# Minibinder designs against an Acinetobacter restriction endonuclease

Target: MDTKKKGDIFENFVFDYFSALIQKGYMGLNPSHTKIYKQKKYYSKDREDYIIFDVAIEVFLFDQKEPYLVILIECKNYEKSVPVDDIEEFSTKVSQVGKHYTKAICITKNGFQKGALNVAKNRKIGLWRITANDNHEVIFNRTINRIKNNDEIEPYRV

Starting binder: MKVTVEIYYKDENGKVKVKTLEYDDFDDVKFSDFKELVELFPDKEVQLIITEDDGDDDYKERIFFWVKKTKGKLKFFLILF

This is the structural model for those sequences.
């Protein structure tokens, strides 16, 4: 199986994984106002062209036509740990999407190099590991629940 | 430090509106304030953005919520990304 075909399979798996989470209302996502896409384009004023992301989750203010929050997801199906250069490149792509609020996650089957962890922490990139048995591990969570001791907050499902 | 809570809702005509609350610090945010505002809005579902701004041009932290009333209780759902 060539590298492109392996990458496409992993990307489809990630898409299906998050599609199921959205349908169940997990991760705080409202299924009535959330859509998910593969290979979604977003305009970059800096490039004067479009940037394509592997998976994108779009969150809408009610039934408005344009999303207000976009969760940009990069899928890395590497046999070894994801290097820092990939996280730096991803961070730069995310920063060029100016029309929406953005959140960013890099997802792999294996792990991340230490430099990648440090860059992700400082540039607020989420780092996830997802295995083939539909289990995931959050290596670095960009968003931390800061609402302590509030019984009214619905716990996220991980 | 400036903390802004934006509460998005639909008015009686279906237009999206926002109500803004301002705080000096995140620890000053009282979610009881959201409860009262949510009860004022007709559809009982609202979307919230909390923005933390320390005055640095490059730093703003945003937390996204939505709120739904279920079985007489308001539930806040934190978007975990």
């Amino acid at each position: 199986m060539d590298t492109k075909k392996k990458g496409d399979i992993f990307e489809n798996f990630v898409f299906d994984y998050f599609s199921a989470l959205i349908q169940k209302g997990y991760m705080g996502l409202n299924p009535s106002h959330t859509k998910i896409y593969k290979q979604k384009k977003y305009y970059s004023k800096d490039r004067e062209d479009y940037i394509i992301f592997d998976v994108a989750i779009e969150v809408f203010l009610f039934d408005q036509k344009e999303p207000y929050l976009v969760i940009l997801i990069e899928c890395k199906n590497y046999e070894k740990s994801v290097p820092v250069d990939d996280i730096e490149e991803f961070s730069t792509k995310v920063s060029q999407v100016g029309k929406h609020y953005t959140k960013a996650i890099c997802i792999t089957k294996n792990g991340f190099q230490k430099g990648a962890l440090n860059v992700a922490k400082n540039r607020k990139i989420g780092l996830w590991r997802i295995t083939a048995n539909d289990n995931h591990e959050v290596i670095f969570n960009r968003t931390i629940n800061r609402i302590k001791n509030n019984d009214e907050i619905e716990p996220y499902r991980v | 430090m400036k903390v802004t809570v934006e509460i998005y809702y639909k008015d009686e005509n279906g237009k999206v509106k926002v109500k803004t609350l301002e705080y000096d610090d995140f620890d000053d945010v009282k979610f009881s304030d959201f409860k009262e505002l949510v009860e004022l809005f007709p559809d009982k579902e609202v979307q919230l953005i909390i923005t933390e701004d320390d005055g640095d041009d490059d730093y703003k932290e945003r937390i996204f919520f939505w709120v739904k009333k279920t079985k007489g209780k308001l539930k806040f759902f934190l978007i975990l990304f």

All structures and binding effects here were computed, not measured, and may be mistaken.

## E45S and F81I

E45S with F81I was predicted to weaken binding relative to the parent (the best design so far, here the starting binder). The binder's terminal F81 had filled a hydrophobic pocket, and the smaller isoleucine no longer reached target F18, L29 or I57. Serine also lost loop residue E45's hydrogen bond to target N30, so either change could have been responsible.

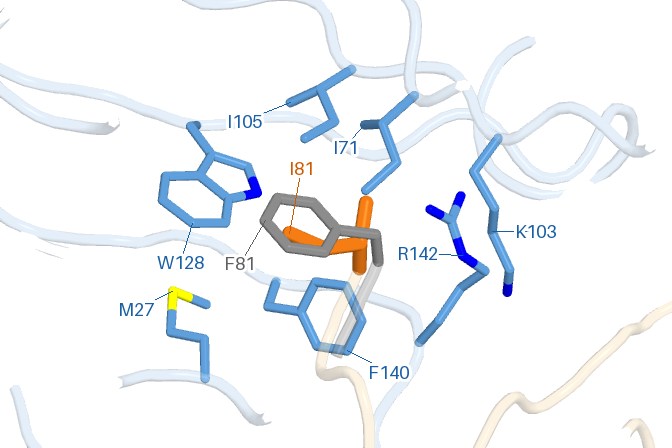
F81I near target M27, I71, I105 and W128, with the old side chain gray, the new one orange and target residues blue. In every panel, a dashed line is a polar contact in that particular model; only those that persist from model to model count as bonds in the text.

## D24S and K35R

D24S with K35R left predicted binding about the same. Binder loop position 24 had no lasting target contact either way. In the helix, arginine only grazed target E152, suggesting that K35's salt bridge there was dispensable.

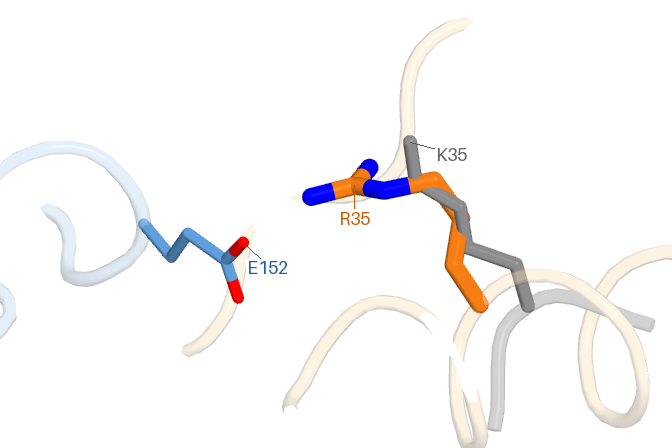
K35R beside target E152.

## F65R and L78E

The F65R and L78E design matched the parent in silico. Both changes put charges on binder strands. R65 gave up phenylalanine's packing against target I147 and I153, while E78 moved from target N145 to T143 and Y156, perhaps compensating.

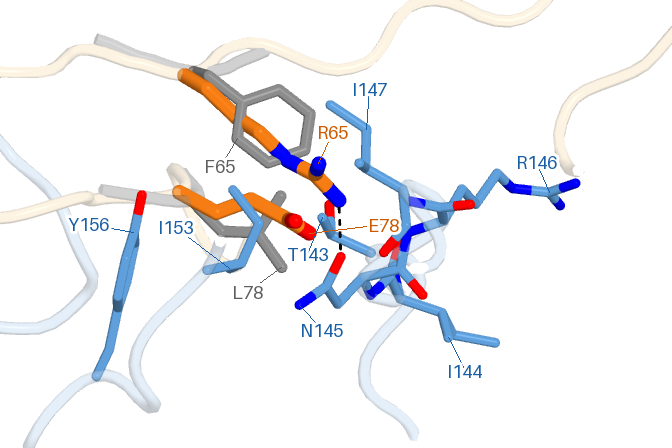
L78E and F65R near target T143, I147, I153 and Y156.

## F31L and F76Y

By the model, F31L with F76Y was about as likely to bind as the parent. In the binder's helix, leucine kept target I147 and added I153. Tyrosine loosened the last strand, losing F76's backbone hydrogen bond to target E154. These effects may have cancelled.

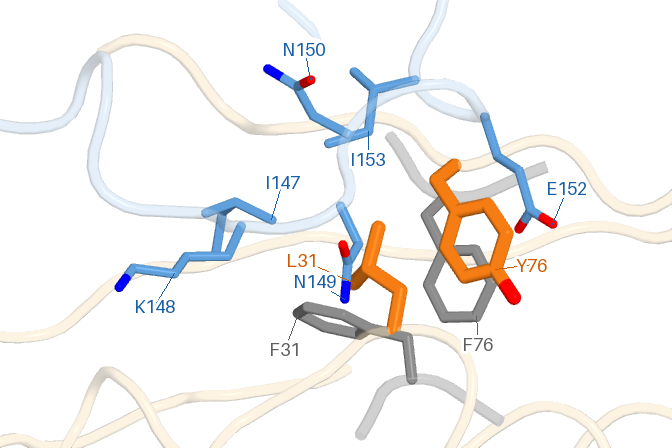
F76Y and F31L near target I147, E152 and I153.

## E52Y and K75D

E52Y and K75D made little difference to predicted binding. Tyrosine replaced a salt bridge to target R146 with a hydrogen bond and packing, and D75 paired with target R157. However, binder F31 and F65 both lost target I147.

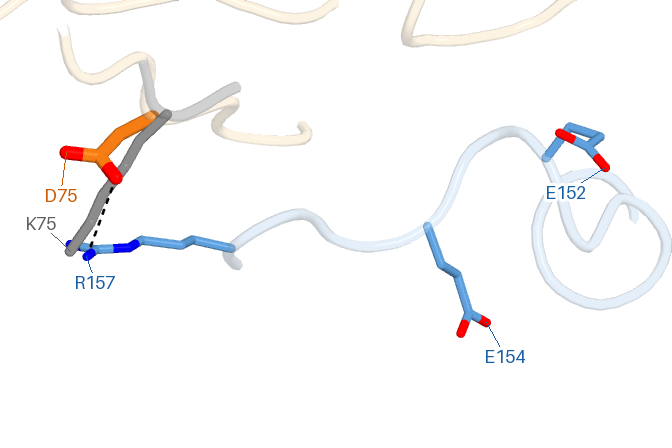
K75D near target E152, E154 and R157.

## D43E and E61Y

D43E with E61Y performed much like the parent in silico. Among the binder's loops, the longer E43 reached target F62, and Y61 traded a salt bridge to target R142 for packing and hydrogen bonds around T143. The added contacts brought no clear benefit.

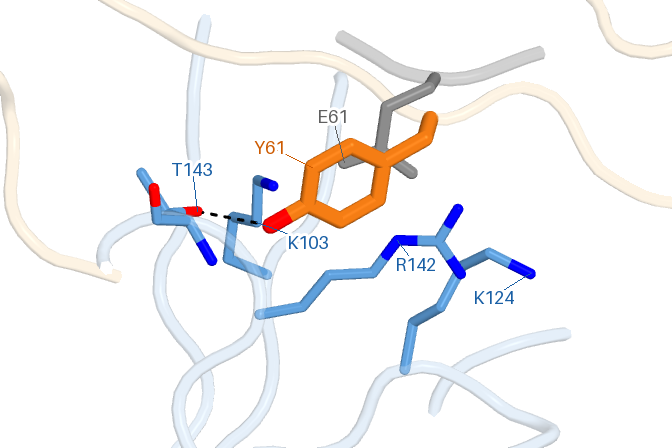
E61Y among target K124, R142 and T143.

## I7F and I79L

I7F with I79L was predicted to strengthen binding, and this design became the parent. Binder strand position 7 had no persistent target contact before or after. In the tail, L79 kept target L29 and exchanged L69 for G28, while neighboring L80 gained target F140. The tail may have settled better, though an indirect effect of F7 was also possible.

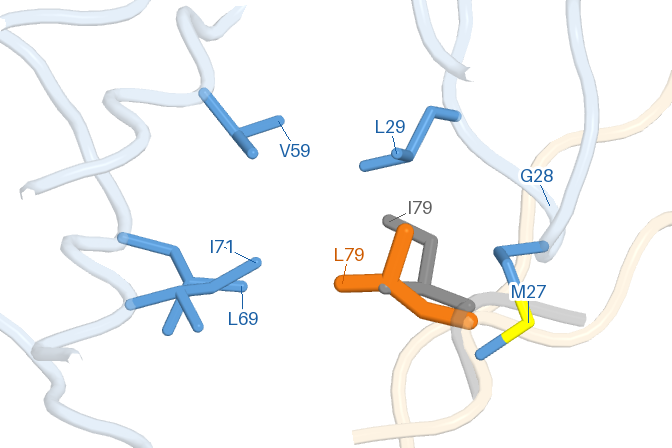
I79L near target G28, L29 and L69.

## K75Y and F81I

K75Y with F81I underperformed the new parent in silico. Isoleucine again filled less of the pocket, losing target F18, L29 and W128. Y75 lost lysine's contact with target E154, and binder F76 and F77 also let go of that residue.

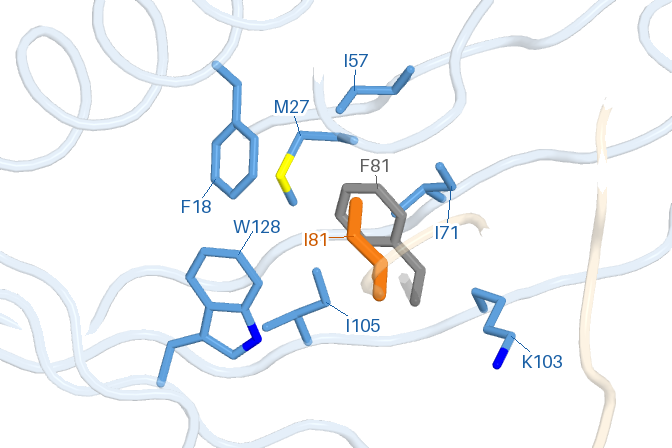
F81I near target F18, M27, I71 and W128.

## Y8L and F76I

The model found Y8L with F76I much less likely to bind. On the binder's first strand, leucine shifted from target L61 to F62, while I76 kept the backbone hydrogen bond to target E154. Binder I49 lost target Y101, but these modest shifts did not clearly explain the large drop.

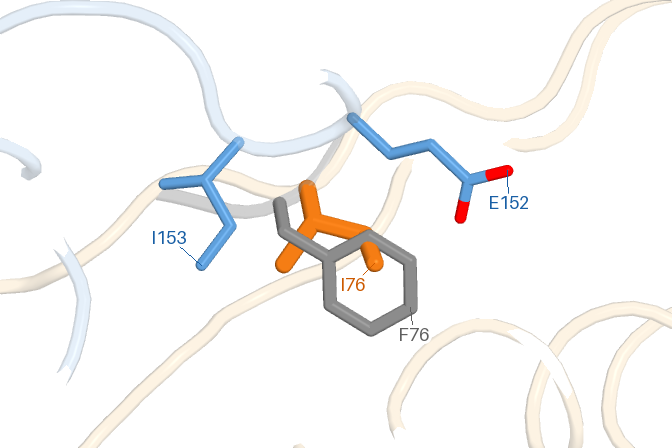
F76I beside target E152 and I153.

## F26Y and E45D

F26Y and E45D were predicted to weaken binding. In the binder's loops, the more polar Y26 kept target R146 but lost I147. Aspartate, probably too short, lost E45's hydrogen bonds to target N30 and H33.

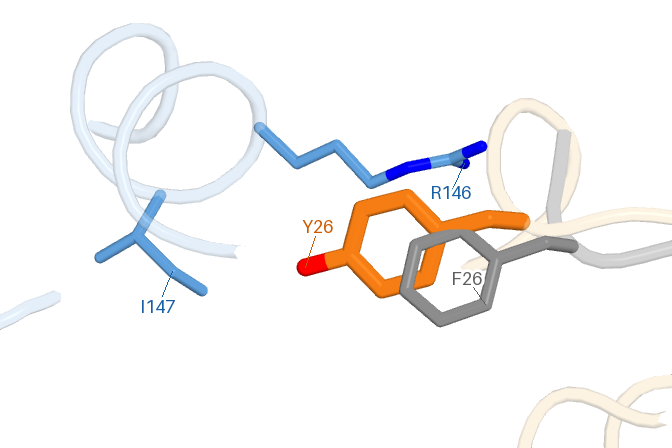
F26Y beside target R146 and I147.

## I63K and F77G

I63K with F77G fell far below the parent in silico. K63 still lay against target T143, but glycine removed the ring that had met target E154. The binder shifted, losing backbone hydrogen bonds to target E154 and M27. Glycine's flexibility may have unsettled the last strand.

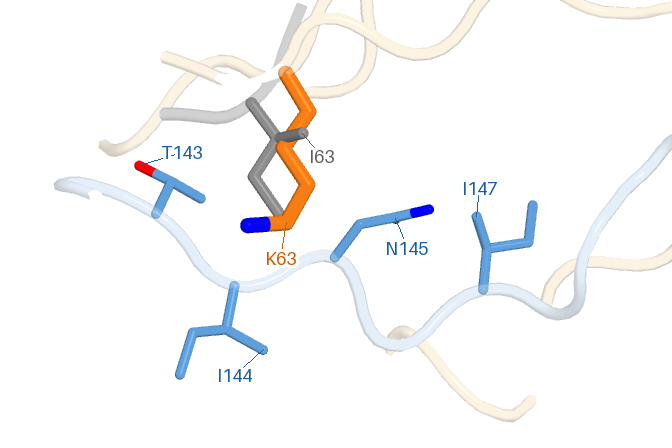
I63K near target T143, I144 and I147.

## K10W and R62W

K10W with R62W was far less likely to bind, by the model, which could not place the binder reliably. Binder K10 had formed a salt bridge with target D63, and R62 had rested against target Y101. Either tryptophan may have been too bulky, but their contacts remained uncertain.

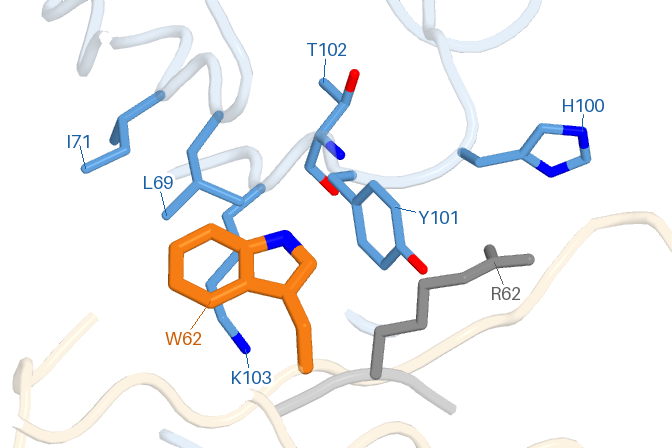
R62W near target H100, Y101 and K103.

## Y8W and F76A

Y8W and F76A were predicted to weaken binding greatly. W8 kept target L61, but A76's backbone bonded to target Y156 instead of E154, suggesting that the binder's last strand had slipped. Binder I49 again lost target Y101.

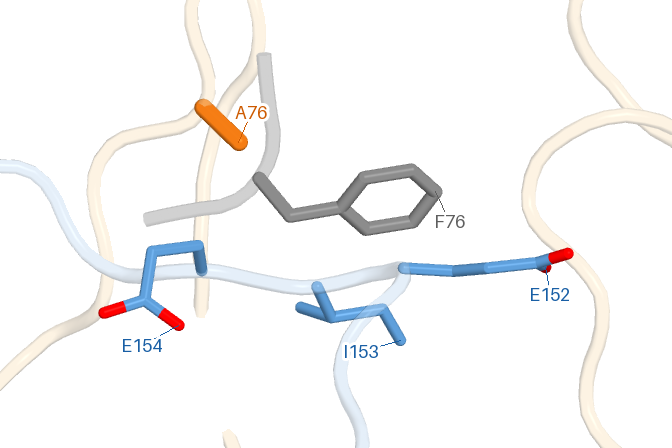
F76A near target E152, I153 and E154.

## I49V and R62P

I49V with R62P outperformed the parent in silico and replaced it. The smaller strand residue V49 released target Y68 but kept Y101. P62 preserved arginine's contact with target Y101 and backbone hydrogen bond to K103, and binder E61 gained a salt bridge to K103. Proline may have stiffened the loop in a suitable shape, though neither change was tested alone.

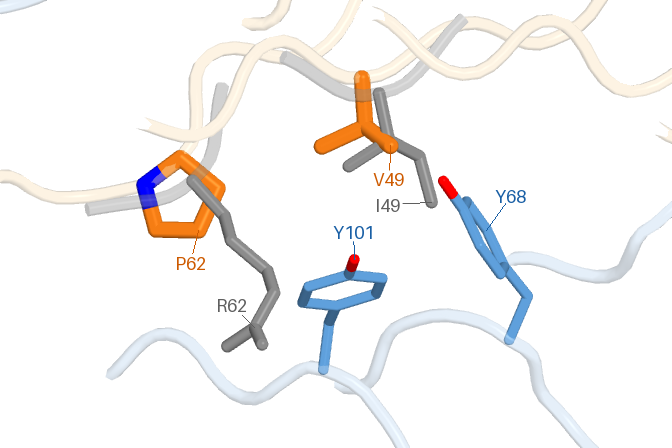
R62P and I49V beside target Y68 and Y101.

## F77Y and L78Q

F77Y with L78Q was predicted to weaken binding sharply. Y77 kept target E154. In this parent, binder L78 nestled against target I144, I147 and I153, and polar glutamine made only glancing contacts, a plausible cost. Binder V49 also lost target Y101.

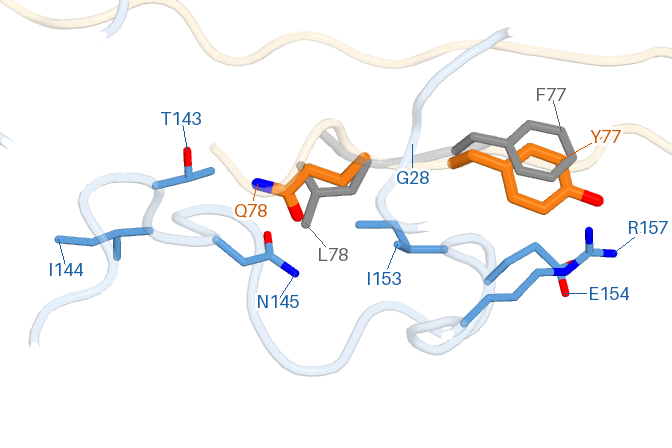
L78Q and F77Y near target I144, I153 and E154.

## F26W and L78Q

The F26W and L78Q design underperformed in silico. Q78 again gave up the target's isoleucine cluster, and the larger W26 kept target R146 but lost I147. Both changes thus reduced cover of the same hydrophobic patch.

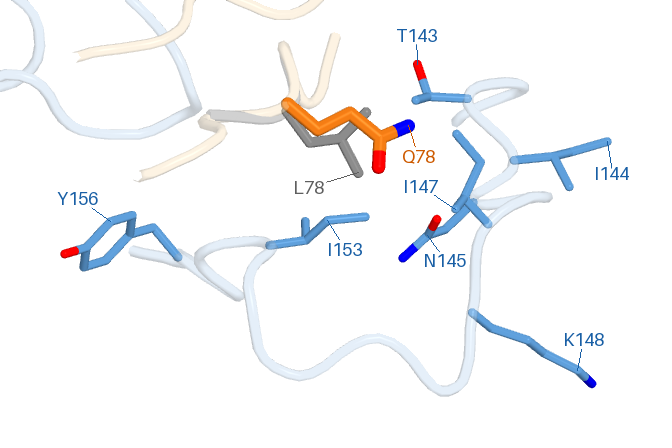
L78Q near target I144, I147 and I153.

## Y8L and F81I

By the model, Y8L with F81I was much less likely to bind. L8 kept target L61 but lost Y68. I81 lost target I57, I105 and the backbone hydrogen bond to K103. Removing both rings apparently loosened separate parts of the interface.

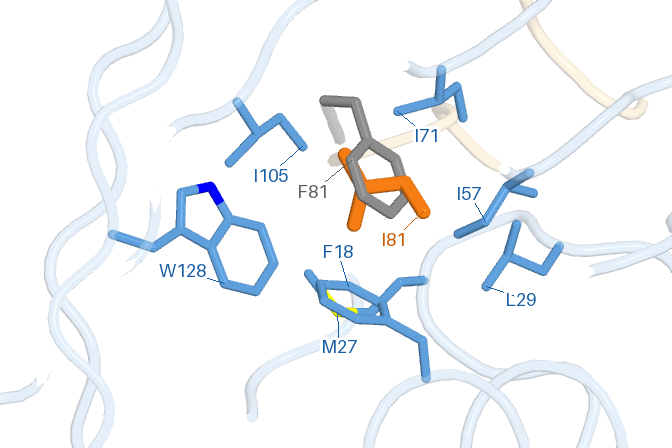
F81I among target F18, I57, I105 and W128.

## F26W and F77Y

F26W with F77Y was predicted to weaken binding. W26 kept target R146 and I147, and Y77 kept target E154. Binder L78 lost target I147, but otherwise the contacts offered little explanation.

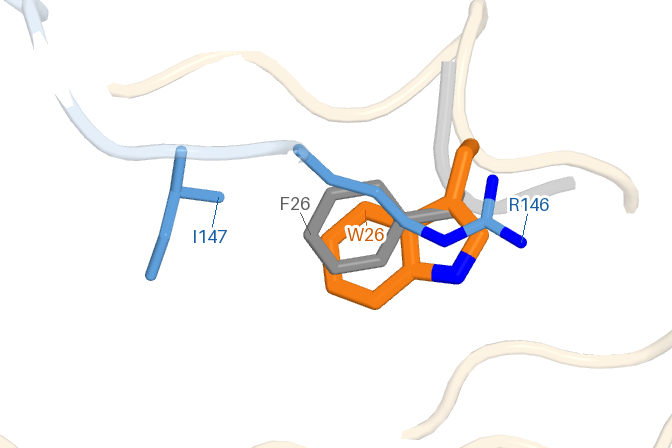
F26W beside target R146 and I147.

## The final design

The best design carried I7F, I49V, R62P and I79L. It far outperformed the starting binder in silico, with a confidently predicted interface.

Final binder: MKVTVEFYYKDENGKVKVKTLEYDDFDDVKFSDFKELVELFPDKEVQLVITEDDGDDDYKEPIFFWVKKTKGKLKFFLLLF

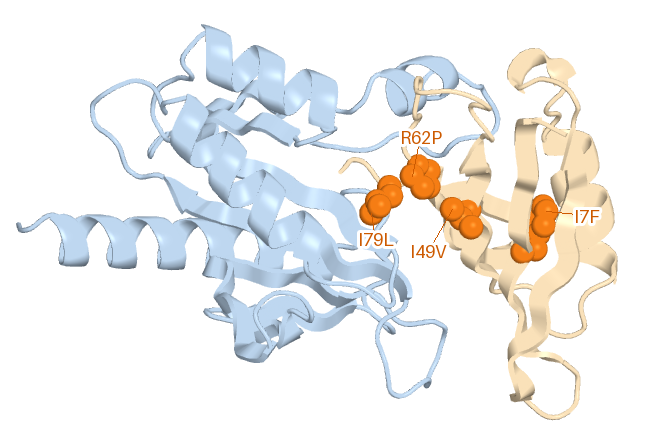
The final complex, with the target pale blue, the binder pale orange and changed side chains as orange spheres.

## What the predictions favor

The predictions favored a hydrophobic binder tail, with leucine at 79 and phenylalanine at 81 filling the pocket of target F18, M27, L29, I57, I71, I105 and W128. Backbone hydrogen bonds from binder F76 and L80 to target E154 and M27 held this end in place.

The target's I144, I147 and I153 patch was covered by binder F26, F31, F65 and L78. Around target L61, Y68 and Y101, the model favored binder Y8 and F64 with compact V49 and P62. Binder E45 supplied the reach to hydrogen-bond with target N30 and H33.

Since changes came in pairs, individual blame remained uncertain. Still, the predictions argued against isoleucine at binder position 81, shortening E45, replacing Y8, F26 or F77, removing the ring at 76, and pairing tryptophans at 10 and 62. Glutamine at 78 was disfavored once leucine sat in the isoleucine patch, although glutamate had been tolerated earlier. New salt bridges or hydrogen bonds alone did not reliably improve predicted binding.